# Editing a nanobody against a TfoX/Sxy family protein

The surface this nanobody covers is largely helical, formed mainly by a stretch in the middle of the target's sequence and by its C-terminal end. It mixes aromatic and aliphatic side chains with polar and charged ones. The target is a TfoX/Sxy family protein from Rhodobacterales, possibly just one domain of it.

Target sequence: MDQHSIAVGKLKNIGPTVARRLNEIGIHSKSDLERVGVVTAYCEVKQRYPEASIPVCYYLYSLEGALKNQHWDEIGDDVKLSLKERANRFWNALS

Starting nanobody: EVQLVESGGGLVQAGGSLRLSCAASGFTVSDDVMGWYRQAPGKQRVVVASILIAGSTIYANSVKGRFTISRDNAKNTVYLQMNSLKPEDTAVYYCARIIPPEVGNENSWGQGTQVTVSS

Predicted complex (target, then binder):
């Protein structure tokens, strides 16, 4: 664990529910999220909560923005599309 | 250099069991998404089981309840326990390090191990 990294719950876009779900998969800090990657983290949470709605904007866009200290709705449309495509492709490779 | 070495394949009677092993070097198995794929003659290589970084597992419908993916981080090894084997499970089984798209590279693959299930 990187002791000098920002706690994941303190990052922009990350509220208590998302922080808790990230903690459950071993992501406690910004450094952990960078290492795991946004797409992988999204897929890990999605797998862990198969009955819950996992909205793209609350997880995929929010995690990307958290790493860049950018509000999730300010992420460019091409970046959002790229994230969705990569997440779908990765999810399909796992299942 | 990343290497994946599969072992444990062989000939087994229908209804039998095999345990496949994948010894990894050049990376730590718990840092990546790992999977088992299989390829029957004339067919495409398809995912059978995956184990995610946090340890969650995903299975193809055709093997759910019969196959179990696991890992032993101390031995840097991923396993596939295959129970209740059917002739349809006959294939070359490949271990893979599954690369997420933001890393950009293709999966790392082992050489494969043959599993043959006789009726």
């Amino acid at each position: 664990m990187d002791q000098h990294s920002i706690a994941v719950g303190k990052l922009k876009n990350i509220g208590p529910t998302v922080a808790r779900r990230l903690n459950e998969i071993g992501i406690h800090s910004k450094s952990d999220l960078e290492r795991v990657g946004v797409v992988t983290a999204y897929c890990e949470v999605k797998q862990r909560y198969p009955e819950a709605s996992i909205p793209v904007c609350y997880y995929l866009y929010s995690l990307e923005g958290a790493l860049k200290n950018q509000h999730w709705d300010e992420i460019g449309d091409d970046v959002k599309l790229s994230l969705k495509e990569r997440a779908n492709r990765f999810w399909n490779a796992l299942s | 250099e990343v290497q994946l070495v599969e072992s444990g394949g062989g000939l087994v009677q229908a209804g039998g069991s095999l345990r496949l092993s994948c010894a990894a070097s050049g990376f730590t198995v718990s840092d990546d998404v790992m999977g088992w794929y299989r390829q029957a003659p004339g067919k495409q290589r398809v995912v059978v089981a995956s184990i995610l970084i946090a340890g969650s597992t995903i299975y193809a419908n055709s093997v759910k309840g019969r196959f179990t993916i696991s890992r032993d981080n101390a031995k840097n090894t991923v396993y596939l326990q295959m129970n209740s084997l059917k002739p349809e499970d006959t294939a070359v089984y490949y271990c893979a390090r599954i690369i997420p798209p933001e890393v950009g590279n293709e999966n790392s693959w082992g050489q494969g191990t043959q599993v043959t299930v006789s009726s």

Every structure described here, and every gain, loss or neutral effect, is a computational estimate rather than a measurement. Each mutant is made from the working design, the best one up to that point, and compared with it. Residues are numbered sequentially along each chain, without an antibody numbering scheme, and all edits are in the nanobody.

## L52T/A54L/P100A

Editing two CDR2 positions and one in CDR3 is predicted to weaken binding. Position 52 becomes smaller and more polar, 54 gains bulk, and 100 loses its rigid ring. Neither the start nor the mutant can be placed reliably on the target, so contacts cannot explain the drop. The start remains the working design.

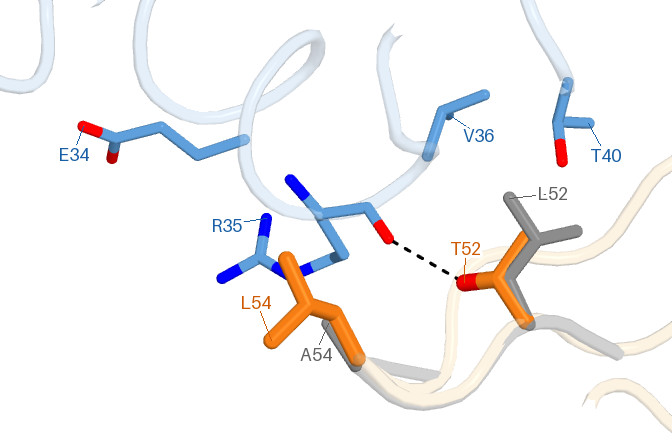
L52T and A54L near target E34, R35, V36 and T40, with the earlier binder overlaid on the mutant's pose, old side chains in gray, new ones in orange and target residues in blue. Dashes in these pictures mark polar contacts in a single prediction; the text follows the consensus of the predictions, so the two can differ.

## P100I

With isoleucine at CDR3 position 100, the mutant scores below the working design and is set aside. Its position on the target is again uncertain. Proline restricts the backbone as isoleucine cannot, so a looser loop is one possible cause.

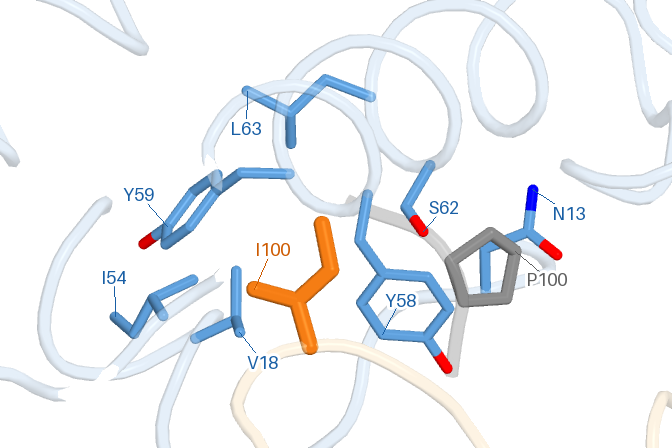
P100I with target N13, V18, Y58, Y59 and L63, the earlier binder overlaid on the mutant's pose.

## S56Q/I58L

This CDR2 pair is predicted to impair binding and is not kept. Glutamine lengthens a polar side chain, while leucine moves the branch point of a hydrophobic one. There are no dependable contacts before or after, and either edit could be responsible.

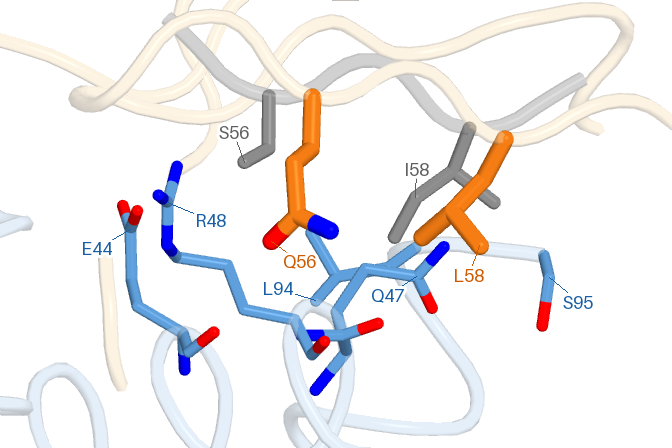
S56Q and I58L beside target E44, Q47, R48, L94 and S95.

## I53T

Threonine at CDR2 position 53 is predicted to weaken binding, so isoleucine stays. Both branch next to the backbone, but threonine is smaller and carries a hydroxyl. Lost hydrophobic surface may matter, although neither model is certain enough to show where.

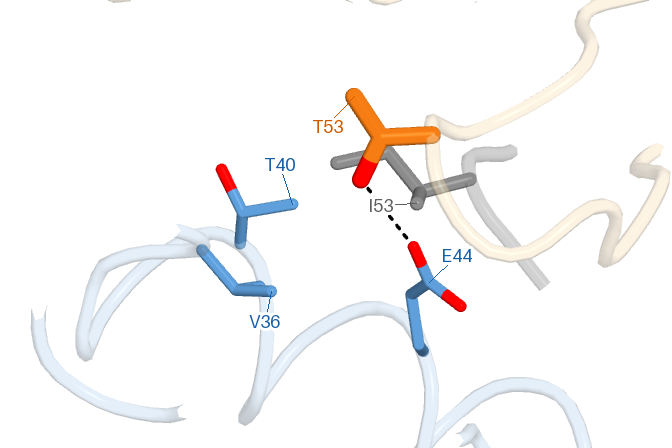
I53T near target V36, T40 and E44.

## L52H/I53M/E102F

The triple mutant scores below the working design and is dropped. It puts a polar ring and a flexible methionine in CDR2, and replaces a CDR3 acid with an aromatic ring. No trustworthy binding mode emerges, and the three effects cannot be separated.

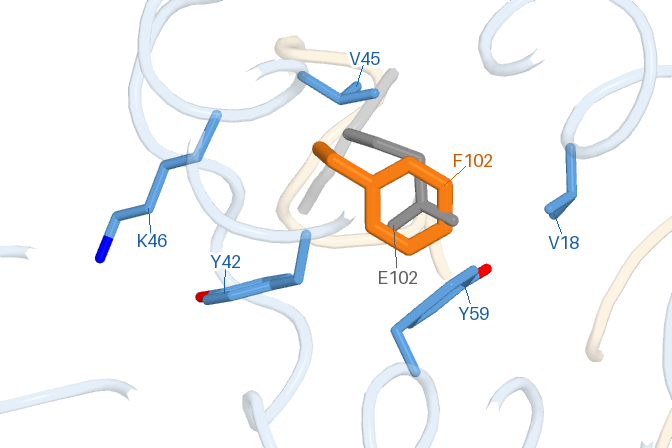
E102F with target V18, Y42, V45, K46 and Y59, the earlier binder overlaid on the mutant's pose.

## L52Q/E102H

Glutamine at 52 together with histidine at 102 is predicted to impair binding, leaving the working design unchanged. The complex remains too uncertain to interpret. Every mutant so far with a polar replacement for the nanobody's L52 has fared worse, but each carries other edits, so a need for leucine is only a suspicion.

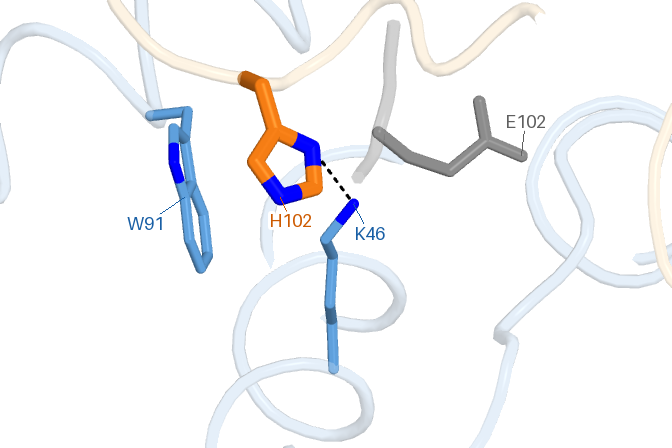
E102H with target K46 and W91, the earlier binder overlaid on the mutant's pose.

## E102Y

Tyrosine at CDR3 position 102 is predicted to strengthen binding greatly, and this mutant becomes the working design. For the first time, the nanobody takes a well-defined position on the target.

Yet Y102 only grazes target R86, which is too little to explain so large a gain. The edit may act indirectly, by favoring a loop shape that lets the rest of the nanobody settle. Phenylalanine and histidine were tried here only alongside CDR2 edits, so they do not show whether another ring would serve.

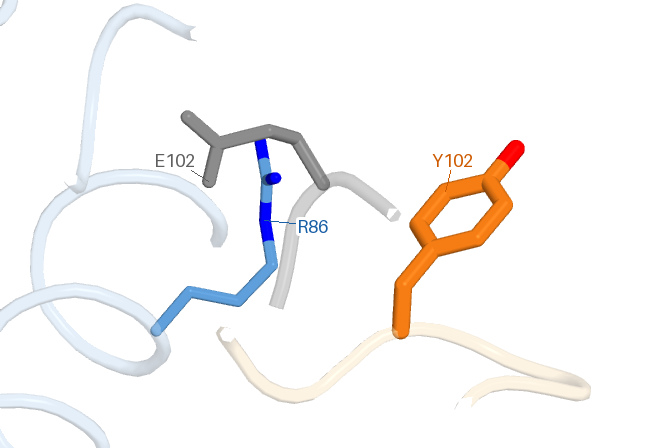
E102Y beside target R86, the earlier binder overlaid on the mutant's pose.

## V33I

Isoleucine at CDR1 position 33 scores far below the working design. The original valine rests against target F90 and L94, a hydrophobic patch on the C-terminal helix, whereas the mutant has no reliable placement. Isoleucine is just one carbon larger and is also hydrophobic, which suggests a tight space with no room to spare. Valine is retained.

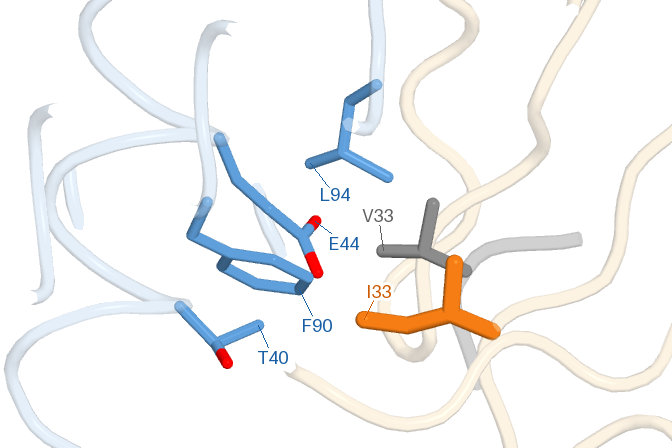
V33I among target T40, E44, F90 and L94.

## I99L

Exchanging isoleucine for leucine at CDR3 position 99 leaves predicted binding about the same. Either side chain merely brushes target F90, which may be why its shape matters little. Elsewhere the nanobody's I53 gains packing against target E44, to no evident benefit, and the working design keeps I99.

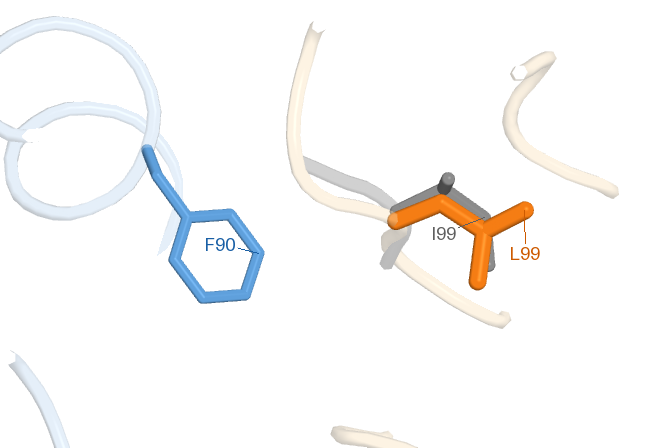
I99L next to target F90.

## I53R/I58D/Y102Q

Together these edits are predicted to impair binding severely, and none is kept. In the working design, I53 lies against target T40 and hydrogen-bonds through its backbone to target E44. The nanobody's I58 nestles among target Q47, W91, L94 and S95, while its Y102 lightly touches target R86.

The mutant no longer docks convincingly. Putting a short, charged aspartate into the partly hydrophobic site around position 58 is a plausible cause, but the other edits may contribute.

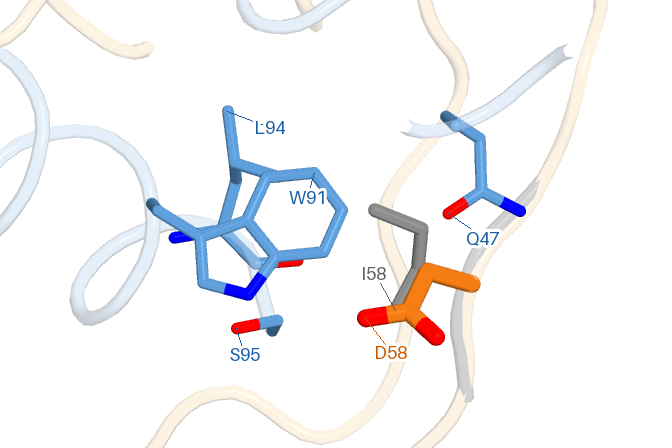
I58D with target Q47, W91, L94 and S95, the mutant overlaid on the working design's pose.

## L52R

Arginine at CDR2 position 52 is predicted to weaken binding sharply. Leucine here packs against target E44 and Q47, and with arginine the binding mode becomes uncertain. A nearby glutamate might seem to invite a positive charge, but glutamate and glutamine also offer carbon stems to lean on. A compact hydrophobe probably fits best, in keeping with the earlier mutants containing threonine, histidine or glutamine here. Leucine stays.

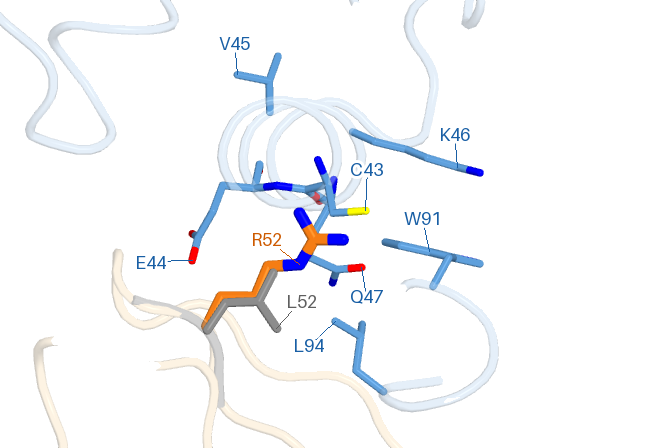
L52R with target E44, Q47, W91 and L94, the mutant overlaid on the working design's pose.

## N105V

Valine at CDR3 position 105 is predicted to improve binding and joins the working design. Neither asparagine nor valine makes a lasting contact with the target in this comparison, but the nanobody's Y102 gains a hydrogen bond to target R89. Valine allows fewer backbone conformations than asparagine, so it may help by positioning the loop.

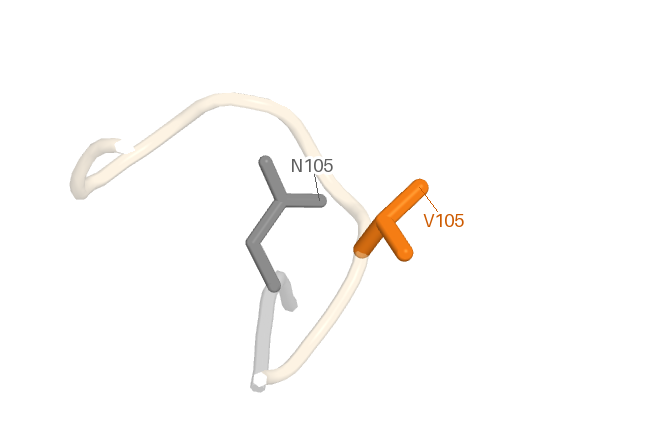
N105V, with no target residue close enough to be drawn.

## Y102E

Returning position 102 to glutamate gives a mutant that scores below the working design, so tyrosine is kept. The tyrosine lies against target R86 and hydrogen-bonds to R89. Glutamate preserves that packing, forms salt bridges with both arginines and hydrogen-bonds to target S82.

Those contacts look attractive and do not explain the decline. However, the nanobody's neighboring P101 loses its backbone hydrogen bond to target R86. That loss, or the cost of stripping water from charged groups, may outweigh the new pairings.

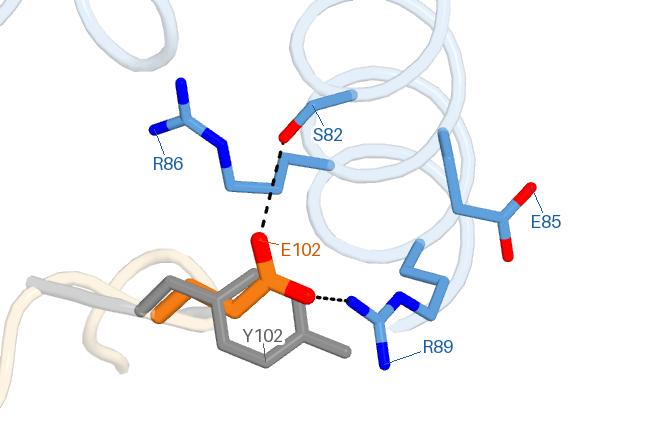
Y102E near target S82, E85, R86 and R89.

## P101T/Y102E

The same glutamate combined with threonine at 101 is predicted to strengthen binding, and both edits are carried forward. P101 packed against target R86, R89 and F90 and made a backbone hydrogen bond to R86, whereas T101 only skims R86. Position 102 still rests on that arginine but gives up its hydrogen bond to target R89.

The new contacts appear in CDR2, where the backbones of G55 and S56 and the S56 side chain hydrogen-bond to target E44. Meanwhile, the nanobody's L52 slips off target Q47. This mutant differs from the previous one only by P101T, so threonine earns the credit when glutamate is at 102. Removing the proline may let the nanobody seat itself differently.

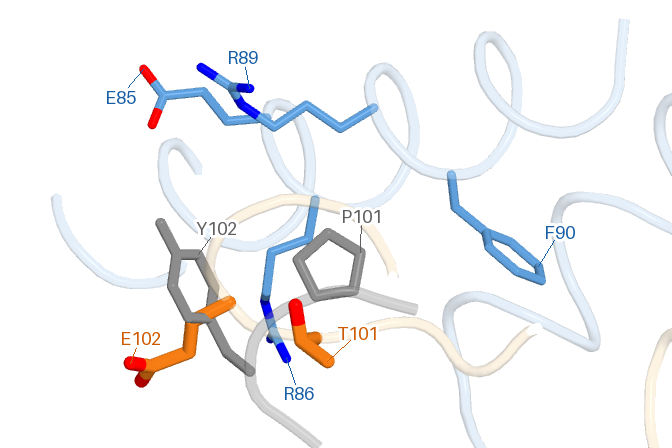
P101T and Y102E beside target E85, R86, R89 and F90.

## D32Y/S56D/N107F

With one edit in each CDR, this mutant scores above the working design and replaces it. Position 32 makes no persistent target contact before or after, and position 107 goes from none to a light touch on target A93. S56 packed against target E44 and Q47 and hydrogen-bonded to E44. D56 instead forms a salt bridge with target R48, while sitting close to the like charge of E44.

Elsewhere the nanobody's L52 regains target Q47, but its I53 leaves target V36, its G55 loses the bond to target E44, and its V105 loses packing on target F90. The salt bridge is a tempting explanation for the gain, but no mutant isolates it.

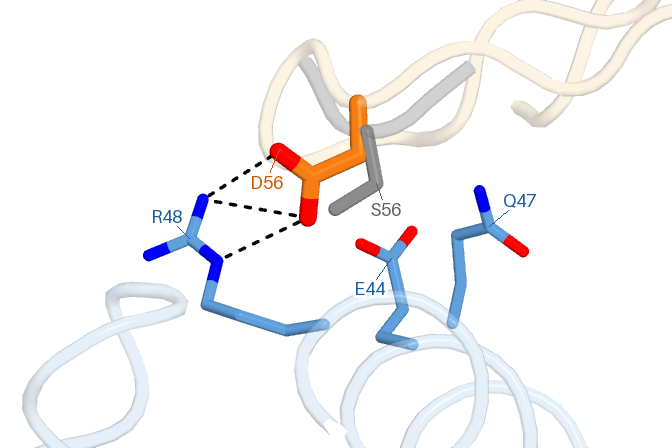
S56D with target E44, Q47 and R48.

## I98L/E102P

This CDR3 pair scores about level with the working design and is not adopted. Leucine at 98 keeps the isoleucine's contacts with target F90 and L94 and adds A93. Proline at 102 trades the glutamate's salt bridge with target R86 for a glancing contact. The nanobody's V105 also shifts from target R89 to F90, and its V47 loses target S95. Gains and losses may cancel, or each edit may matter little.

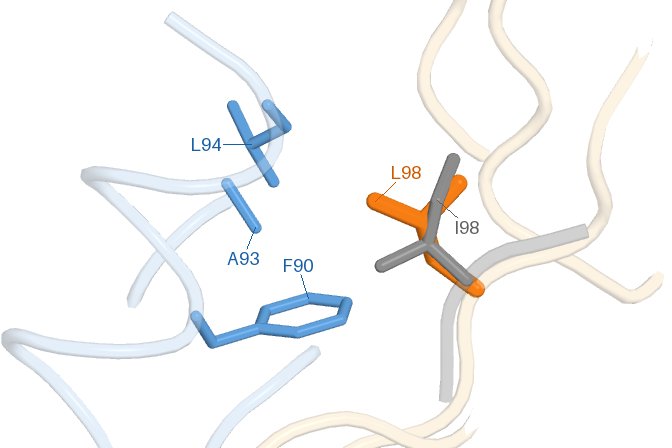
I98L against target F90, A93 and L94.

## S50W/P100Y

Aromatic rings at CDR2 position 50 and CDR3 position 100 are predicted to weaken binding greatly, and the mutant is discarded. The small S50 sits against target L94 and hydrogen-bonds to its backbone, while P100 fits against target V39 and F90. After the edits, the nanobody cannot be placed with confidence. Crowding at either site is a likely cause, and tryptophan also removes the serine hydroxyl.

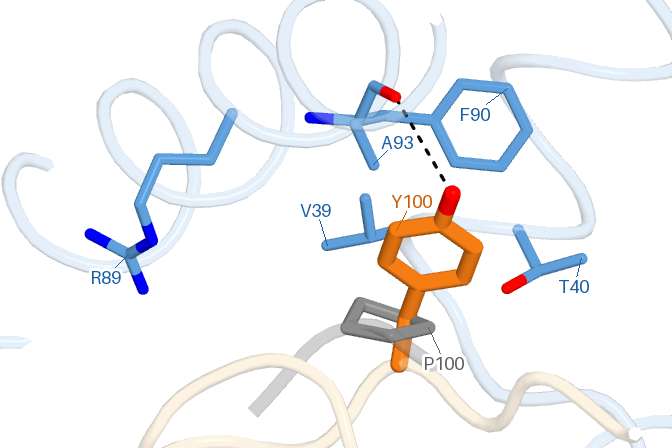
P100Y among target V39, T40, R89, F90 and A93.

## V103D

Aspartate at CDR3 position 103 makes essentially no difference to predicted binding. Valine has only marginal contact with target R89, and aspartate makes a backbone hydrogen bond to it without forming a salt bridge. The side chain here appears to contribute little, and valine remains.

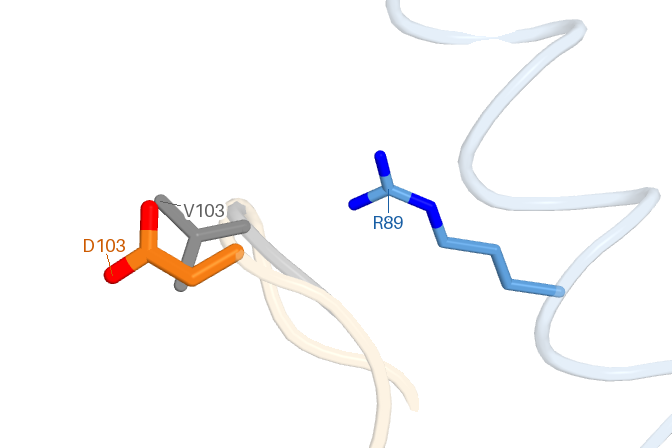
V103D next to target R89.

## The resulting design

The best design overall is the one reached with D32Y/S56D/N107F. It differs from the start by D32Y/S56D/P101T/N105V/N107F, with position 102 back at its original glutamate. It scores far above the start, and its interface is modelled with confidence.

Final nanobody: EVQLVESGGGLVQAGGSLRLSCAASGFTVSDYVMGWYRQAPGKQRVVVASILIAGDTIYANSVKGRFTISRDNAKNTVYLQMNSLKPEDTAVYYCARIIPTEVGVEFSWGQGTQVTVSS

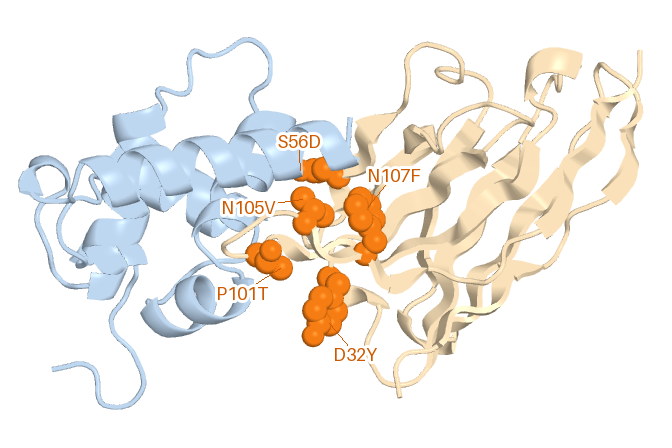
The final complex, with the target in pale blue, the nanobody in pale orange and the side chains that differ from the start as orange spheres.

## What this target wants from a binder

The predictions favor closely fitted hydrophobic side chains around target F90 and L94. The nanobody's V33 and I98 contact both, its P100 spans target V39 and F90, and its I58 lies among target Q47, W91, L94 and S95. Framework V47 also covers the target's C-terminal end, while nanobody Y37 and S50 hydrogen-bond to the backbones of target A93 and L94, respectively.

Around target E44, Q47 and R48, the favored design relies on CDR2. Leucine at 52 supplies packing, the backbones of I53 and A54 bond to target E44, and that of T57 bonds to target Q47. Isoleucine is preferred to threonine at 53. Aspartate at 56 pairs with target R48, though its own contribution is untested.

Near target R86 and R89, the predictions favor particular combinations in CDR3. Tyrosine at 102 is preferred to glutamate when proline precedes it, but T101 with E102 does better still. In the final model, E102 forms a salt bridge with target R86 and V105 rests on target R89 and A93. Nanobody positions 99 and 103 tolerate the replacements tried.

The predictions argue against extra bulk at nanobody position 33, arginine at 52, the I53R/I58D/Y102Q combination, and large rings at 50 and 100 together. Every mutant that replaces P100 also fares worse. Across this surface, they favor keeping the snug hydrophobic fit and judging each added charge together with its neighbors.